The target was BolA, a cell division protein from Pseudomonadota. Its site comprised a helical face, with neighboring loops and a strand.

Target sequence: MSVQSTIENKLNEALKPAFLEVVNESHQHAGHAHGSTDSHFKAVIVSSAFDGVGMVARHQHVYKILAEMMNNPIHALVLKTYTAEEWQKQQG

Starting nanobody: QVQLVESGGGLVQAGGSLRLSCAASGRTFSIYFMGWFRQAPGKEREFVAVVLWDTDDTDYAHSVKGRFTISRDNAKNTVYLQMNSLKPEDTAVYYCAVAILTFFEMLYKYWGQGTQVTVSS

Predicted structure:
């Protein structure tokens, strides 16, 4: 199973998102000291698990879900977290 | 090691405005969130506002939303809190705080000494 698919599976199980996009951005860092395959990711997560939850707590929660993958192999992770209401407003 | 220095506190009448500043120095490349908490006498420290360092995404406590605005100057490693329409219940010591990601655990690790804001009726 790929690193990206493993991230998707963990987030789907823990947060049951209405929308999930995981992007492998490692190619933008190839040729740097820590730029390698499957090292840099971006995730956009829309979930009701974030209802009433502040941004810092949402990020803490995601890092806990992915804790065992951080630095093995994920070096960097950029997060965008939304409730369904927030997501609808951004698209409107 | 990140050091935080707050400034801009003071005494203001209700309805007035103040702008707080917090300058970060040291290992500032590790900043993940930077923001403000406050603590009134006899109360627990509470969240006020935060900015996500990489994306400029912001969040606010419900009690200050629409009145307070957090912004940042990355060149100076500084955040600002513009506080408008101040109320006596905004009276508190305001603390600047930085969250870092250490060993893939995110924690508010660095805190300023605080700056007093007093809003008189």
């Amino acid at each position: 199973m790929s690193v990206q698919s493993t991230i998707e599976n963990k987030l789907n199980e823990a947060l049951k998102p209405a929308f999930l996009e995981v992007v492998n951005e490692s190619h933008q860092h190839a040729g740097h000291a820590h730029g390698s395959t499957d090292s840099h990711f971006k995730a956009v997560i829309v979930s009701s698990a974030f209802d009433g939850v502040g941004m810092v707590a949402r990020h803490q929660h995601v890092y806990k879900i992915l804790a065992e993958m951080m630095n093995n192999p994920i070096h960097a992770l950029v997060l965008k977290t939304y409730t369904a209401e927030e997501w609808q407003k951004q698209q409107g | 090691q990140v050091q935080l220095v707050e400034s801009g506190g003071g005494l203001v009448q209700a309805g007035g405005s103040l702008r707080l500043s917090c300058a970060a120095s040291g290992r500032t490349f590790s900043i993940y969130f930077m923001g403000w908490f406050r603590q009134a006498p006899g109360k627990e420290r509470e969240f006020v506002a935060v900015v996500l360092w990489d994306t400029d995404d912001t969040d606010y406590a419900h009690s200050v939303k629409g009145r307070f605005t957090i912004s940042r100057d990355n060149a100076k490693n500084t955040v600002y809190l513009q506080m408008n329409s101040l109320k006596p219940e905004d009276t508190a010591v305001y603390y600047c705080a930085v969250a870092i990601l250490t060993f893939f655990e995110m924690l508010y690790k660095y805190w300023g000494q605080g700056t007093q804001v007093t809003v008189s009726s």

Residues are numbered sequentially along each chain, not by an antibody scheme. All structures and binding outcomes here were computed, and none was measured. Each variant was compared with the template, the best design at that point.

D59P replaced the binder's Asp59, in CDR2, which lay against the target's Met55 and hydrogen-bonded to its backbone. Swapped into the template, it was predicted to impair binding severely. No reliable complex emerged. Proline cannot form that side-chain hydrogen bond, and it may also have distorted the binder's backbone.

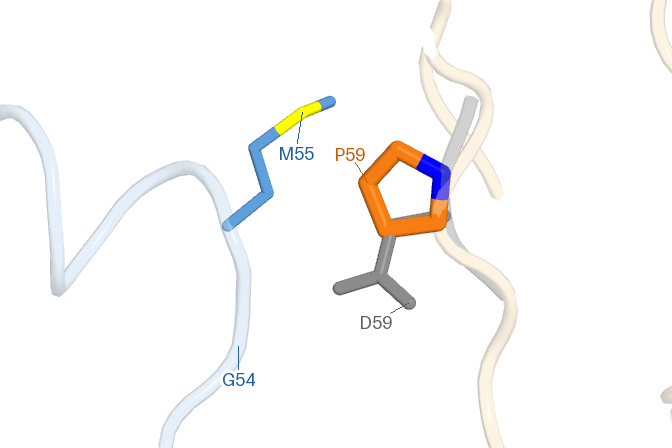
D59P near the target's Gly54 and Met55, overlaid on the template's pose, with the old side chain gray, the new one orange and target residues blue. Here and below, any dashes link polar atoms that lie close in one sampled model; the text goes by what most predictions agree on, which may be fewer bonds.

D59N exchanged the same aspartate, the partner of the target's Met55, for its neutral amide. It was expected to weaken binding greatly, and the binder's placement became uncertain. Since the shape hardly changed, the charge probably mattered: Met55 sat at the start of a helix, where exposed backbone NH groups favor a carboxylate.

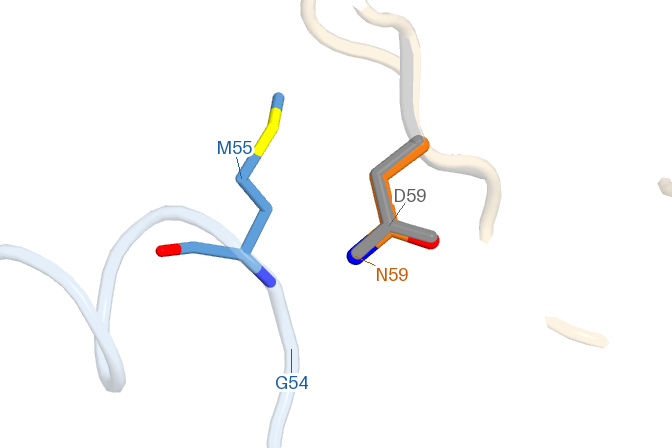
D59N overlaid on the template's pose, beside the target's Gly54 and Met55.

Y32V altered the binder's Tyr32, in CDR1, which rested against the target's His59 and Tyr63 and hydrogen-bonded to both. Given this substitution, the binder was judged likely to bind far worse. No dependable pose was found. Valine presumably fell short of both rings, and it had no hydroxyl to offer them.

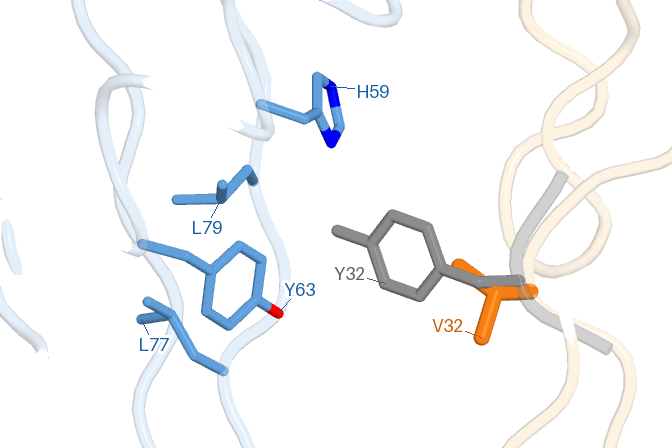
Y32V overlaid on the template's pose, with the target's His59, Tyr63, Leu77 and Leu79.

Y108R changed the binder's Tyr108, a CDR3 residue in contact with the target's Val56. Per the model, it probably impaired recognition severely. The complex could not be placed with confidence. A flexible, charged arginine was plausibly a poor neighbor for a small hydrophobic side chain.

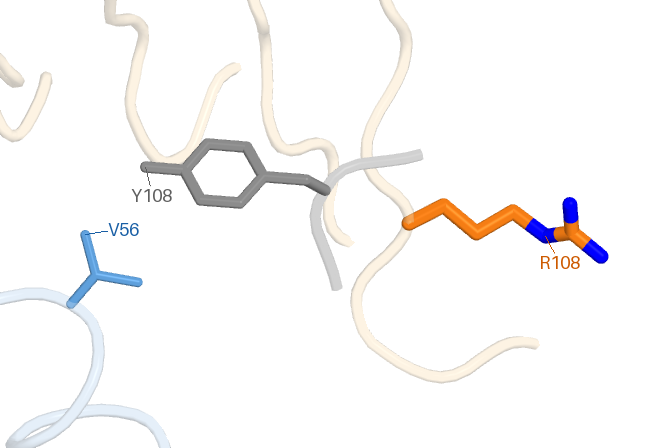
Y108R overlaid on the template's pose, next to the target's Val56.

Y108H put a smaller ring in place of the same tyrosine beside the target's Val56. In the template, it caused a large drop in predicted binding, again without a trustworthy pose. Aromatic character alone seemed insufficient, perhaps because histidine was too polar or too short.

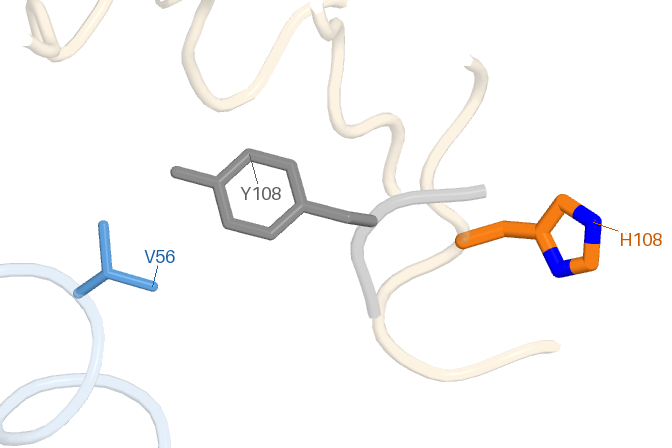
Y108H and the target's Val56, overlaid on the template's pose.

V50G removed the side chain of the binder's Val50, in CDR2, which also touched the target's Val56. It was expected to weaken binding sharply. The model settled on no clear arrangement. Glycine likely left a cavity in the hydrophobic contact and may have loosened the binder's own strand.

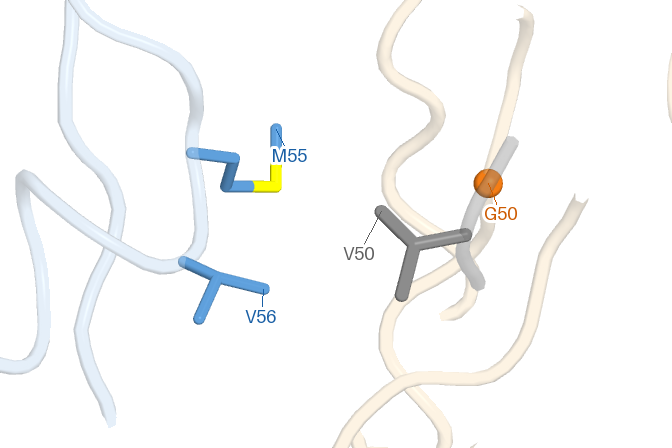
V50G beside the target's Met55 and Val56.

D59H placed an imidazole where the binder's Asp59 met the backbone of the target's Met55. With it, the binder was predicted to bind much more poorly, and its position was left unresolved. Histidine can form hydrogen bonds, but like asparagine it lacked the negative charge that seemed to suit this spot.

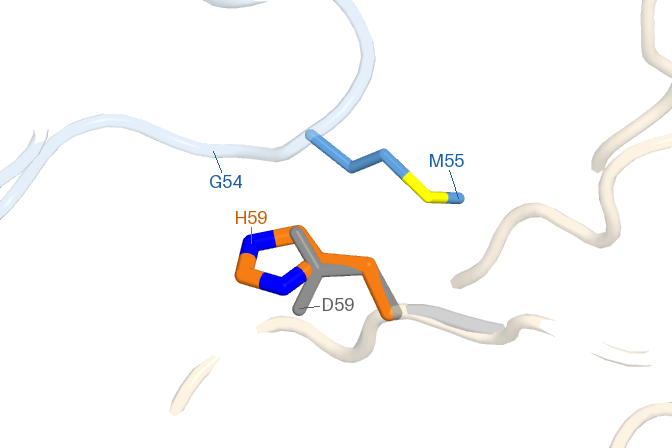
D59H overlaid on the template's pose, near the target's Gly54 and Met55.

F104G stripped the ring from the binder's Phe104, a CDR3 residue with no consistent target contact. Per the model, it probably enhanced recognition, and the variant became the template. Gly104 only brushed the target's Tyr63, Lys64 and Met70, while the binder's Tyr108 lost its contact with Val56. These contacts did not explain the gain; shedding bulk or adding flexibility may have let the loop settle better.

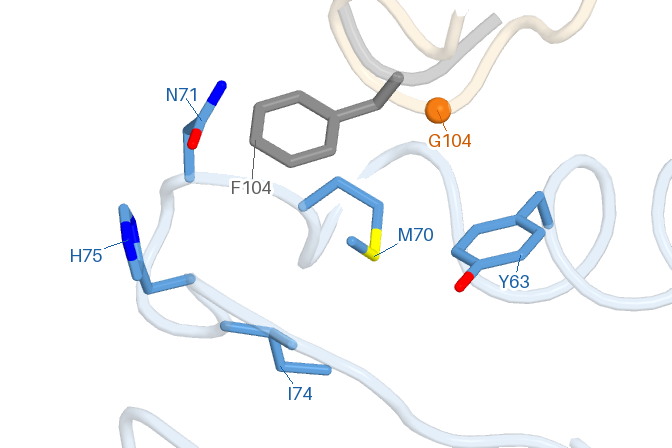
F104G with the target's Tyr63, Met70, Asn71, Ile74 and His75.

L52F enlarged the binder's Leu52, in CDR2, which in this template lay against the target's Met55 and His59. Swapped in, it strongly impaired predicted binding. No credible pose remained. The rigid ring was probably too large for a space that leucine already filled.

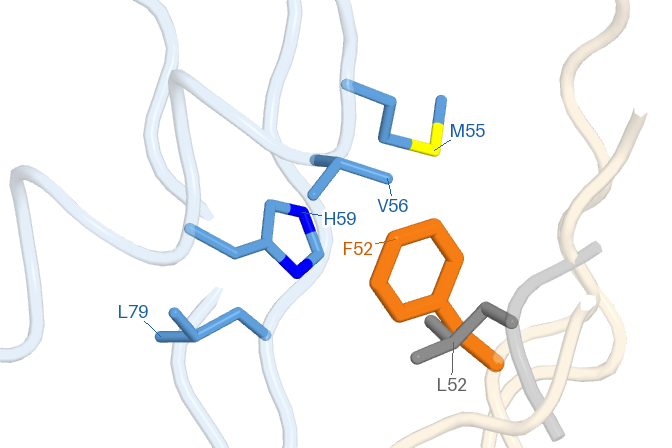
L52F among the target's Met55, Val56, His59 and Leu79.

F33Y added a hydroxyl to the binder's Phe33, in CDR1, which nestled among the target's Met55, Val56 and His59. It was expected to weaken binding drastically, and the docking became unreliable. The pocket seemingly had no room for the extra oxygen, or no partner to repay the cost of burying it.

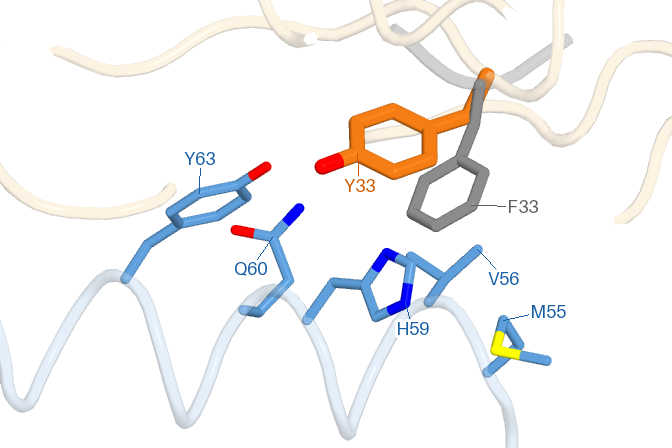
F33Y with the target's Met55, Val56, His59, Gln60 and Tyr63.

Y32S traded the binder's Tyr32, with its packing and hydrogen bonds to the target's His59 and Tyr63, for a short polar residue. So altered, the binder was judged likely to bind far worse. Its orientation could not be established. Together with Y32V, this suggested that the position needed the ring's reach and surface, and that a hydroxyl close to the backbone was no replacement.

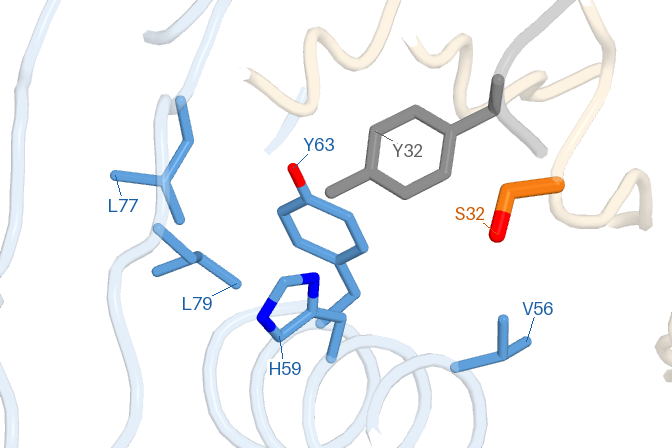
Y32S with the target's Val56, His59, Tyr63, Leu77 and Leu79.

F103Y added a hydroxyl to the binder's Phe103, in CDR3, which leaned on the target's Asn71. Per the model, it probably left recognition intact, and the template kept phenylalanine. Tyr103 made no lasting contact with the target, so the contact with Asn71 apparently contributed little.

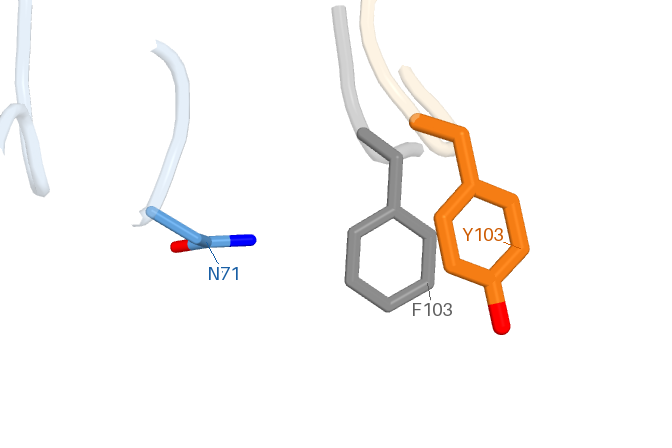
F103Y beside the target's Asn71.

M106L replaced the binder's Met106, in CDR3, which lay across the target's His59, Gln60 and Tyr63 and made a backbone hydrogen bond to Gln60. Swapped into the template, it boosted predicted binding and was carried forward. Leu106 kept all these interactions, and the binder's Tyr108 regained its contact with the target's Val56. The branched, less flexible leucine may have filled the same space more snugly and steadied the loop.

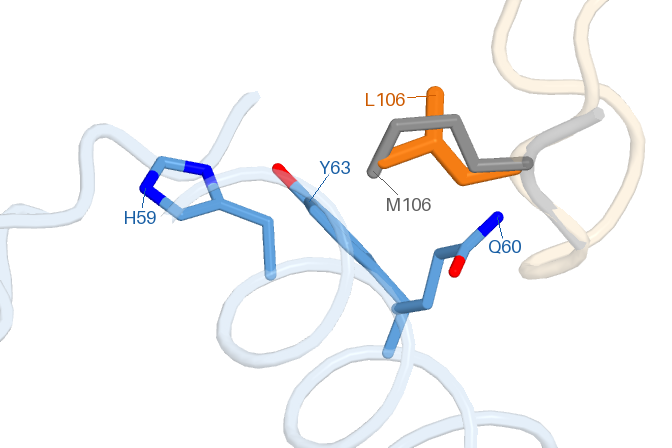
M106L against the target's His59, Gln60 and Tyr63.

Y108F removed the hydroxyl from the binder's Tyr108, which was again touching the target's Val56. It was expected to improve binding, and it joined the template. Phe108 made the same contact. Taken with the arginine and histidine results, this suggested a preference for a nonpolar ring, with the hydroxyl perhaps a small burden.

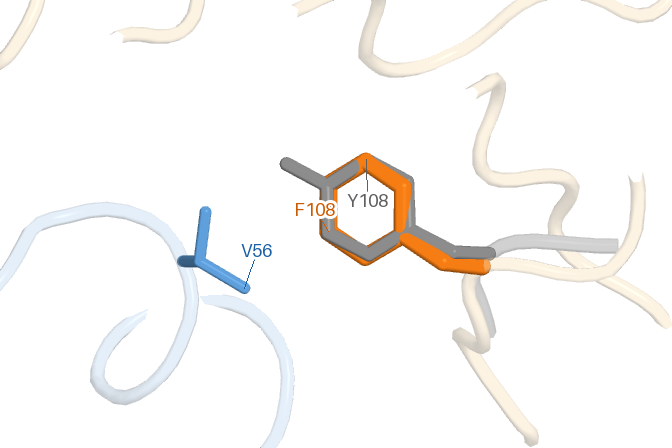
Y108F next to the target's Val56.

D59Y introduced a large aromatic residue for the binder's Asp59, still hydrogen-bonded to the backbone of the target's Met55. Given this substitution, the binder was predicted to bind far worse, with no well-defined complex. Every replacement tried here had removed the carboxylate, which pointed to it as the essential feature; tyrosine may have added crowding too.

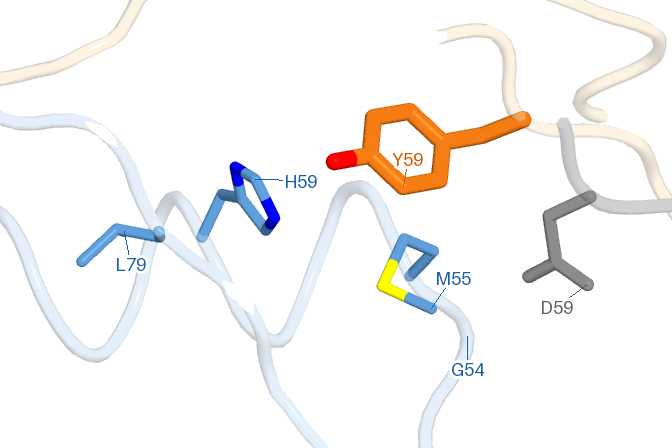
D59Y overlaid on the template's pose, with the target's Gly54, Met55, His59 and Leu79.

T55D placed a negative charge at the binder's Thr55, in CDR2, which touched the target's Lys80. Per the model, recognition probably stayed about the same, and the substitution was not kept. Asp55 formed a salt bridge with Lys80, but the binder's Leu52 lost contact with the target's Met55. The effects may have canceled, or the bridge may have added little because the binder's Asp57 already paired with that lysine.

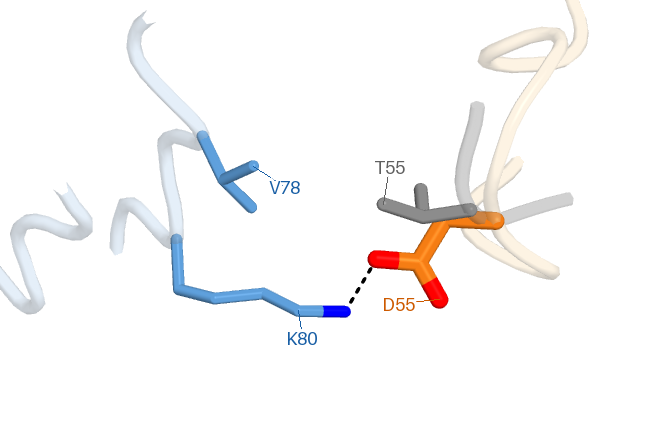
T55D near the target's Val78 and Lys80.

I100E replaced the binder's Ile100, a CDR3 residue without a persistent target contact. Swapped into the template, it did not appreciably alter predicted binding and was left out. Glu100 likewise stayed clear of the target, which probably explained why so large a chemical change was tolerated.

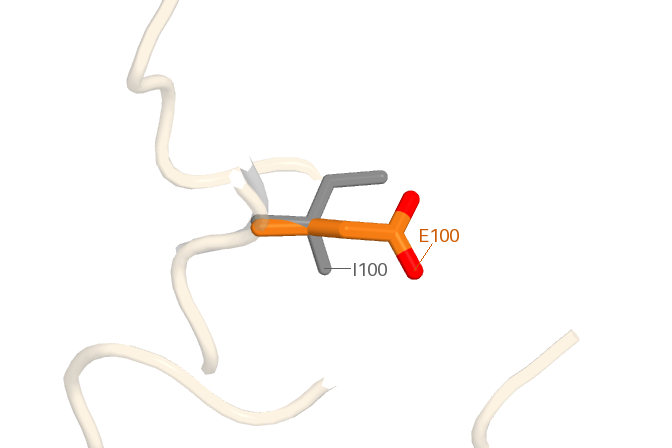
I100E, with no target residue close enough to be drawn.

The best design overall was F104G/M106L/Y108F. It was predicted to bind far better than the starting nanobody, with a confidently modelled interface.

Final sequence: QVQLVESGGGLVQAGGSLRLSCAASGRTFSIYFMGWFRQAPGKEREFVAVVLWDTDDTDYAHSVKGRFTISRDNAKNTVYLQMNSLKPEDTAVYYCAVAILTFGELLFKYWGQGTQVTVSS

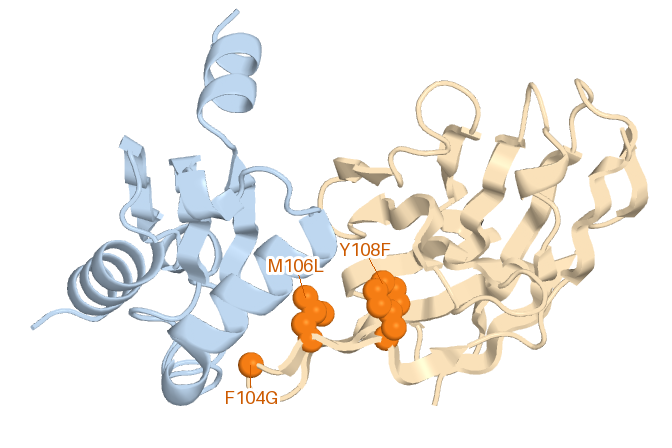
The final complex, with the target pale blue, the binder pale orange and the side chains that differ from the start as orange spheres.

The predictions favored a close, mostly hydrophobic fit over the target's Met55, Val56, His59, Gln60 and Tyr63, held by precisely placed polar groups. On the binder, they favored an aspartate at 59 for the target's Met55 backbone, and a tyrosine at 32 for its His59 and Tyr63. The nonpolar core was best served by the binder's Phe33, Val50 and Leu52, with leucine at 106 and phenylalanine at 108, while glycine was preferred to phenylalanine at 104. The binder's Asp57 salt bridge to Lys80 and Leu101 contact with Tyr63 were present in both the starting and final designs but were never tested.

The changes to avoid, by these predictions, were losing the carboxylate at binder position 59, shortening 32 or 50, enlarging 33 or 52, and putting a charged or polar residue at 108. Binder positions 55, 100 and 103 each tolerated the substitution tried there, but neither added charge nor an extra hydroxyl brought a predicted gain.